Designing a minibinder against the Nocardia PspA-associated protein PspAA

The target is the PspA-associated protein PspAA from Nocardia, possibly a single domain of it, and the binder has 64 residues. Every structure and binding outcome here is a computational prediction, not a measurement.

Target sequence: MIIRIDGEGRYRVTAREIAELDTLDAQLLDVADTDDDAAFTDILDRMRDTVRRGGAAVPGTEQVADDLVLPSVDTAPSEIRAILQDEGLISGN

Starting design: SGKKLSKAEIKELRRELRRLARMMRAYFRLIATASSPEAAAEYERQWRETKAEKKRIREILKNN

This is the structural model for those sequences.
Amino acid sequence: MIIRIDGEGRYRVTAREIAELDTLDAQLLDVADTDDDAAFTDILDRMRDTVRRGGAAVPGTEQVADDLVLPSVDTAPSEIRAILQDEGLISGN
Amino acid sequence: SGKKLSKAEIKELRRELRRLARMMRAYFRLIATASSPEAAAEYERQWRETKAEKKRIREILKNN
């Protein structure tokens, strides 16, 4: 599975990262209904860290489609909440 | 487009989007727990197909 972190790069991930992302996406939805931007941002940072640490970097020249996109660190929490649409990042985009 | 969907048709398509989102989460979890690389690849294919169907439905709704 190919995951892009907007503004950074692309990573090939496997079952371990996918399991962690499933858990974190559910937590992201839970805090999205609150005003807690710090917790929301922390969960997103953990999702990016899971991909960075566990994934294999994909060269920018490799012709492979992105399966999933994580928002840039510069994207405002309000914009990311709109992307979630009560479905999460795994199934919402 | 000159074609309009009824309120009932829009509601049905939105219900279908929610069902497909649940299916995508189920396939994502199945990739994570697959017993073989071949099983994981099949679940990944199903996840991509489900995502493509959601996109088709979103395009229909966007044009109405």
């Amino acid at each position: 599975m190919i995951i892009r972190i907007d503004g950074e790069g692309r990573y090939r991930v496997t079952a371990r990262e996918i399991a962690e992302l499933d858990t974190l996406d559910a937590q992201l939805l839970d805090v999205a209904d609150t005003d807690d931007d710090a917790a929301f941002t922390d969960i997103l940072d953990r999702m990016r860290d899971t991909v960075r640490r566990g994934g294999a970097a994909v060269p920018g020249t490799e012709q492979v489609a992105d399966d999933l996109v994580l928002p840039s660190v510069d994207t405002a929490p309000s914009e990311i909440r709109a992307i979630l649409q009560d479905e999460g990042l795994i199934s919402g985009n | 487009s000159g074609k309009k969907l009824s309120k009932a048709e829009i509601k049905e398509l939105r219900r279908e989007l929610r069902r497909l989102a649940r299916m995508m989460r189920a396939y994502f979890r199945l990739i994570a727990t697959a017993s073989s690389p071949e099983a994981a690849a099949e679940y990944e294919r199903q996840w991509r197909e489900t995502k493509a169907e959601k996109k088709r439905i979103r395009e229909i709704l966007k044009n109405n």

The binder sits on the target with two helices. On helix 1, F28 nestles among target M1, I18, L21, D22 and I90, while I31 and A32 lie against target I18 and R29 forms a salt bridge with target D22. On helix 2, E44 and W47 meet target M1, R48 and K51 engage target D67, and K54 and R58 pair with target E87. This design is the initial lead.

1. The substitutions I31W and K54Y replace an isoleucine resting on target I18 and a lysine that pairs with target E87 and hydrogen-bonds to the S91 backbone. The predicted outcome is a large loss of binding. No reliable pose emerges; crowding by tryptophan and removal of the salt bridge are both plausible causes.

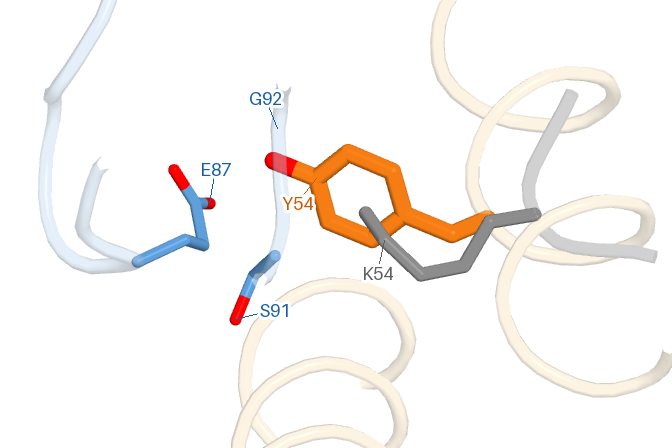
K54Y near target E87, S91 and G92, with the old side chain gray, the new one orange and target residues blue. In every panel, a dashed line is a polar contact in that particular model; the description keeps to bonds found in a majority of the models.

2. I31A and A32G shrink neighboring residues that both touch target I18, with A32 also meeting target A19. Benchmarked against the current lead, this design ranks higher for predicted binding and takes its place. A31 still contacts target I18, while G32 only grazes the surface. Elsewhere, E44 reaches target I18 and is no longer close to the like-charged target D67, and R25 gains a salt bridge with target D25. Smaller side chains may let the helices settle more snugly.

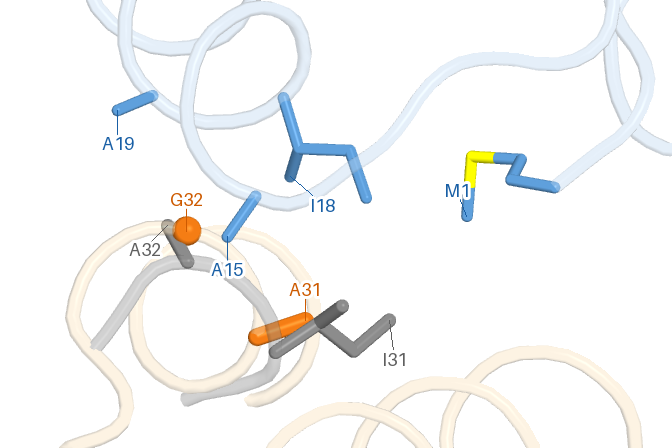
I31A and A32G beside target M1, A15, I18 and A19.

3. G32D, E44V and K51R alter the glycine facing target A15, I18 and A19, the glutamate bonded to the target M1 backbone, and the lysine bonded to the target D67 backbone. With these in the binder, predicted affinity falls sharply. The complex cannot be modelled with confidence. Aspartate may fit poorly against a nonpolar patch, and valine has no side-chain group for hydrogen bonding.

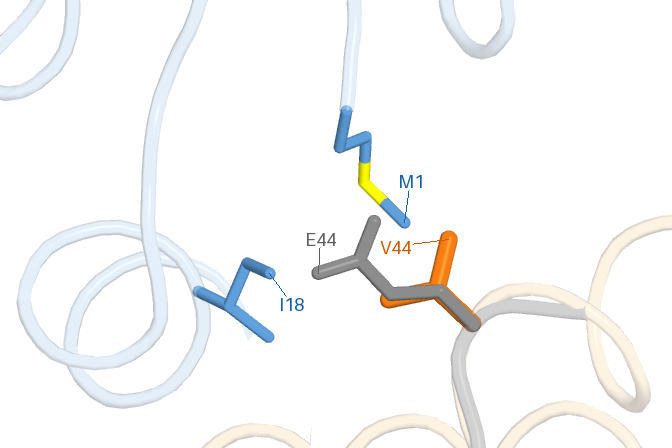
E44V near target M1 and I18, with the variant overlaid on the earlier pose.

4. K51E and R58L change the lysine at the target D67 backbone and an arginine that now only skims target G92. As a variant of the current lead, this is predicted to be a much weaker binder. It has no dependable pose. Repulsion is a likely factor, since the design loses positive charge and introduces a glutamate near target D67.

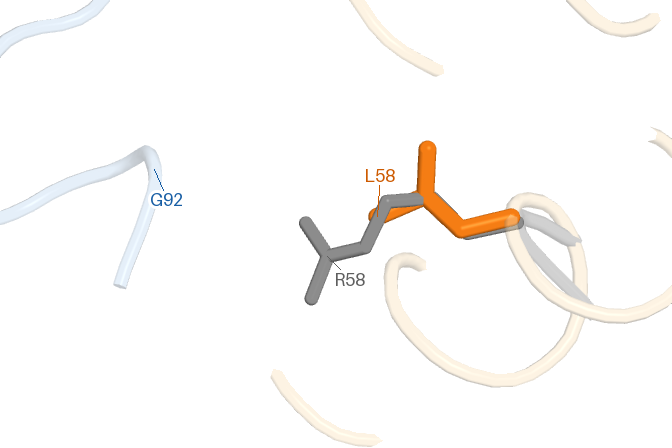
R58L near target G92, with the variant overlaid on the earlier pose.

5. R25Y and R48F put aromatic rings in place of arginines. R25 pairs with target D22 and D25 and bonds to the E87 backbone, while R48 pairs with target D67. Set against the current lead, the variant is a far weaker binder in the prediction. Its placement is uncertain, perhaps because neither ring can supply the charge that complements these aspartates.

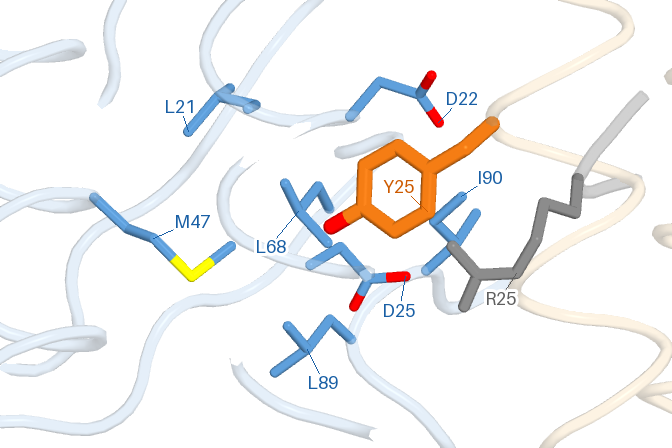
R25Y amid target L21, D22, D25, M47, L68, L89 and I90.

6. R25K, T33K and A40E change that same arginine at position 25 and two residues with no steady hold on the target. Under these substitutions, computed affinity moves upward, and the design becomes the current lead. K25 gives up the salt bridges but keeps the bond to the target E87 backbone and lies along target E87 and S91. K33 makes no lasting contact. E40 rests on target T14, A15 and I18 and hydrogen-bonds to the A15 backbone. This added foothold may explain the gain, although no design isolates it.

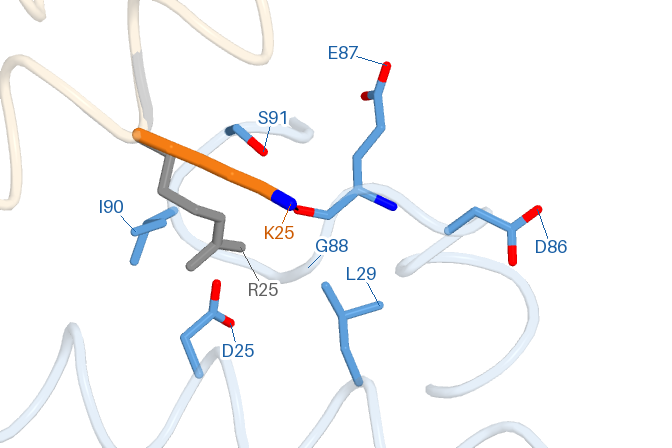
R25K with target D25, L29, D86, E87, G88, I90 and S91.

7. E40L, E44N and K54R replace the glutamate at target A15, the glutamate at target M1 and I18, and the lysine at target E87 and S91. The modelled outcome is a loss of binding. R54 preserves the lysine's interactions, but L40 touches only target A15 and N44 only target M1. Both former glutamate positions lose their hydrogen bonds to the target backbone, which probably accounts for the decline.

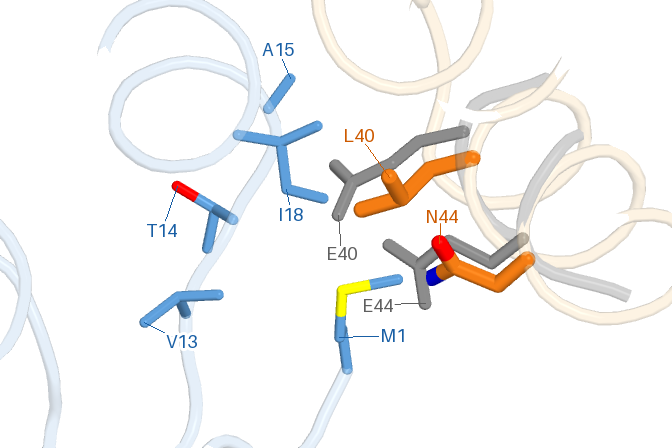
E40L and E44N beside target M1, V13, T14, A15 and I18.

8. E40Q and K54H neutralize the glutamate bonded to target A15 and largely remove the charge paired with target E87. Compared with the current lead, the design ranks lower for predicted binding. Q40 retains the glutamate's contacts, whereas H54 offers target E87 only a hydrogen bond and loses target S91. E44 also leaves target I18 and lies near target D67 again. The lost salt bridge is a reasonable suspect, though the charge at position 40 may matter too.

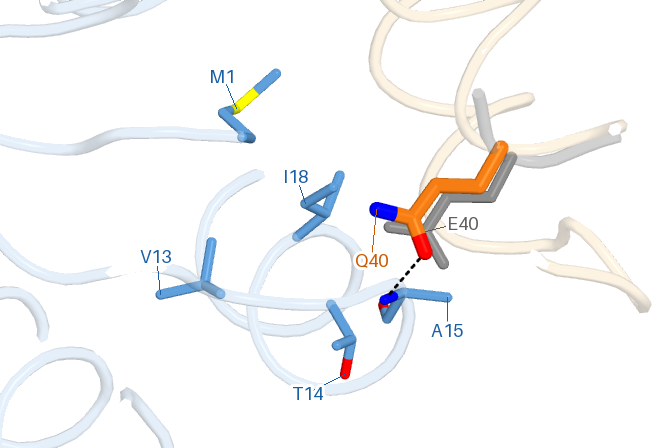
E40Q beside target M1, V13, T14, A15 and I18.

9. R29I and E40D replace the partner of target D22 and shorten the side chain spanning target T14, A15 and I18. When both enter the binder, expected affinity drops steeply. No convincing pose is found. Isoleucine cannot form the salt bridge, and aspartate may be too short to stand in for glutamate.

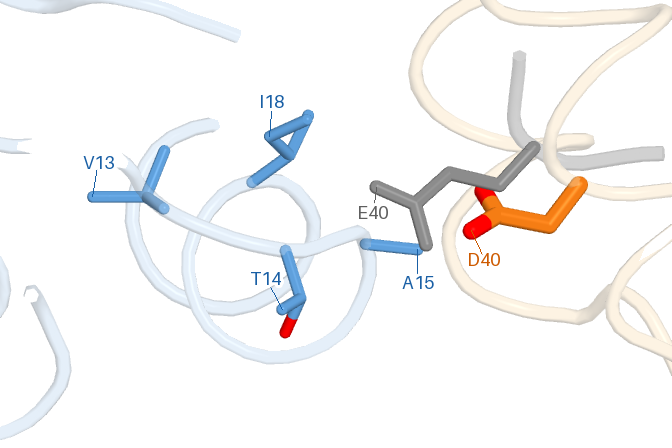
E40D near target V13, T14, A15 and I18.

10. K25L, E40I and E44M place nonpolar side chains where the current lead hydrogen-bonds to the backbone of target E87, A15 and M1, respectively. This variant is predicted to be a weaker binder. L25 leans on target I90 and S91, I40 on target A15, and M44 on target M1, but those hydrogen bonds disappear. Nonpolar contact alone seems a poor exchange for them.

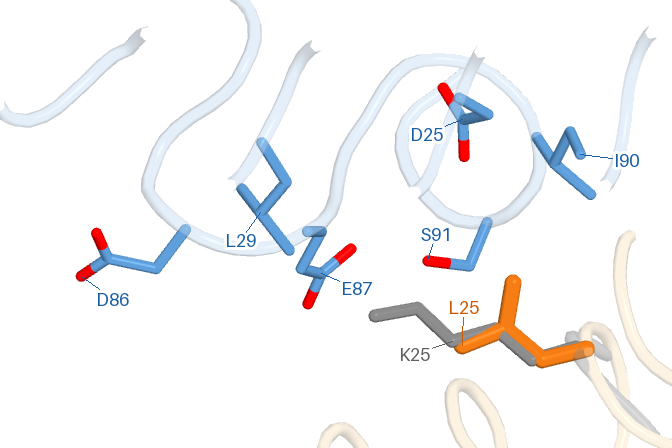
K25L with target D25, L29, D86, E87, I90 and S91.

11. K25F and R29N change the lysine along target E87 and S91 and the arginine paired with target D22. Next to the current lead, the design is computed to bind far more weakly. Its pose is unresolved. Stripping positive charge from the part of helix 1 that faces these acidic residues is a likely cause.

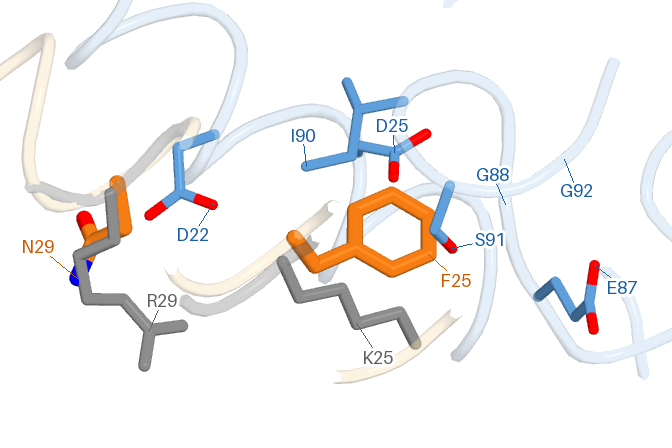
K25F and R29N near target D22, D25, E87, G88, I90, S91 and G92, with the variant overlaid on the earlier pose.

12. K25H, E44W and R58N replace the residues bonded to the backbone of target E87 and M1, along with an arginine brushing target G92 and N93. With these substitutions, predicted affinity moves far downward. There is no trustworthy pose to explain why, though tryptophan may crowd target M1 and the binder again loses positive charge.

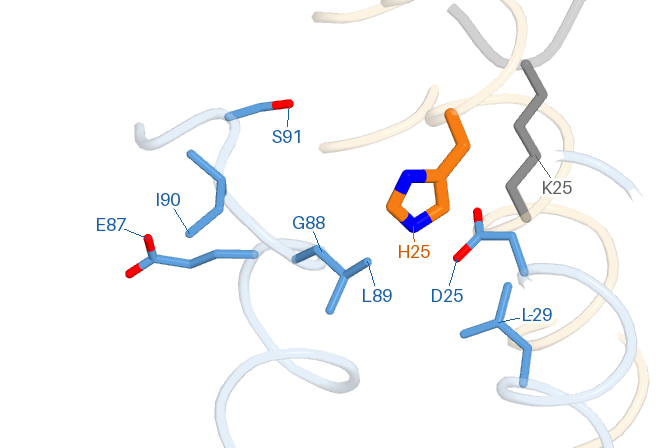
K25H with target D25, L29, E87, G88, L89, I90 and S91.

13. F28L, A31S and E44A alter the phenylalanine lodged among target M1, I18, L21, D22 and I90, the alanine on target I18, and the glutamate at target M1. The computed result is a severe loss of binding. The binder finds no well-defined position. All of the replaced residues touch target I18, so the combination may undermine packing around it.

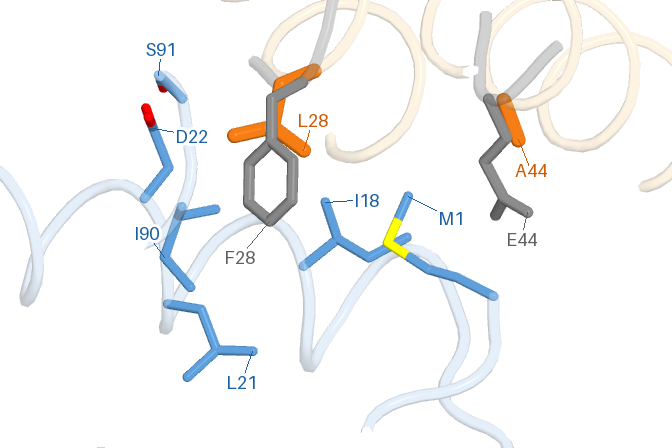
F28L and E44A among target M1, I18, L21, D22, I90 and S91.

14. M24Q, F28A and R58H change the methionine on target S91, the central phenylalanine, and the arginine at the edge of target G92 and N93. Against the current lead, the variant ranks much lower for predicted binding. No credible pose results. Alanine would leave most of the ring's space empty, although the other substitutions may contribute.

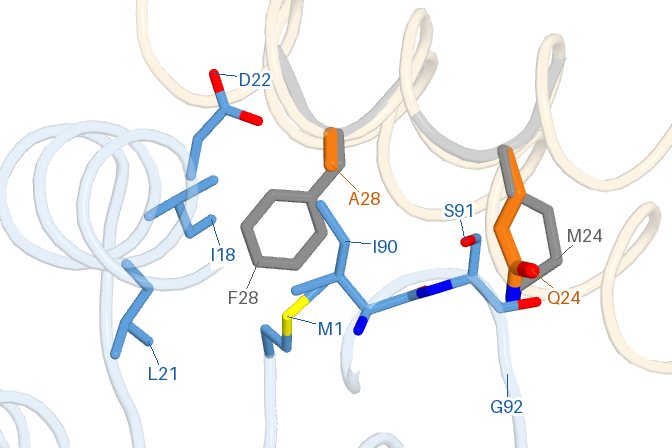
M24Q and F28A near target M1, I18, L21, D22, I90, S91 and G92, with the variant overlaid on the earlier pose.

15. F28V and A34S replace the same phenylalanine and a loop alanine in faint contact with target A15. Once they are introduced, modelled affinity falls a long way. V28 reaches only target I18 and A19, and S34 has no stable contact. W47 picks up target I18 and L68, but A21, M24 and K25 lose interactions with target E87 and S91. The large ring appears to seat the rest of helix 1.

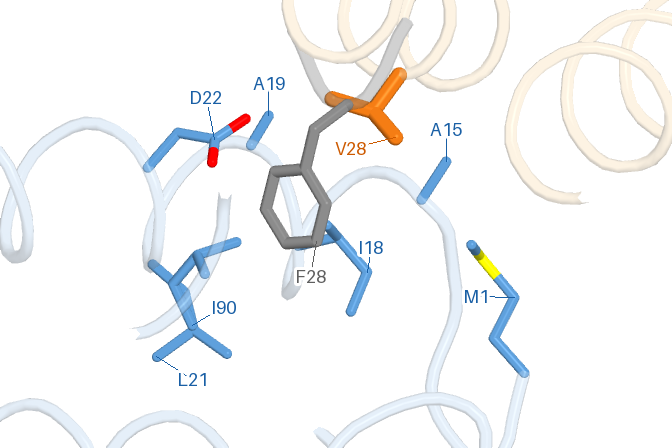
F28V among target M1, A15, I18, A19, L21, D22 and I90.

16. G32D, W47Y and K54R replace the glycine near target A15, the tryptophan that touches target M1 and D67 and bonds to the I90 backbone, and the lysine paired with target E87. The design is predicted to be a much weaker binder than the current lead. It adopts a different pose, with D32 on target A15, Y47 touching only target M1, and R54 bonded to the target N93 backbone. Because R54 keeps the original interactions in design 7, the other substitutions are the likelier causes.

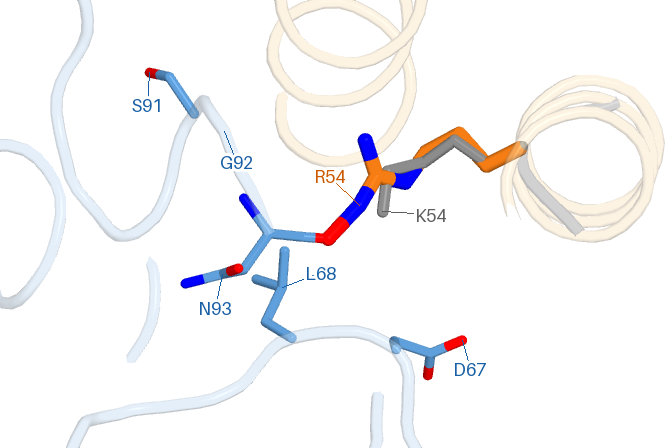
K54R with target D67, L68, S91, G92 and N93, with the old binder overlaid on the new pose.

The best overall is design 6, which carries R25K, I31A, A32G, T33K and A40E. It is predicted to bind far better than the starting design, with a confidently modelled interface.

Final design: SGKKLSKAEIKELRRELRRLARMMKAYFRLAGKASSPEAEAEYERQWRETKAEKKRIREILKNN

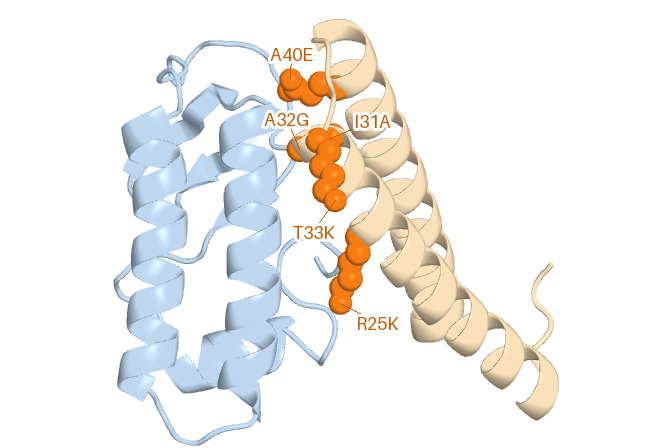
The final complex, with the target pale blue, the binder pale orange and side chains that differ from the start as orange spheres.

Since every design combines substitutions, preferences at individual positions remain inferences. The predictions favor an aromatic center, with binder F28 filling the patch around target I18, L21 and I90 and binder W47 lying against target M1. Beside target I18 and A19, they favor small residues, alanine at binder position 31 and glycine at 32.

Around this center, the favored side chains are long and polar. Binder E40 and E44 reach the backbone of target A15 and M1, while K25 and K51 reach that of target E87 and D67. Binder R29, R48 and K54 supply positive charge to target D22, D67 and E87, respectively. The predictions argue against shrinking F28, adding bulk at 31 or an acid at 32, exchanging the hydrogen-bonding glutamates for nonpolar residues, and removing the positive charges that face this acidic target.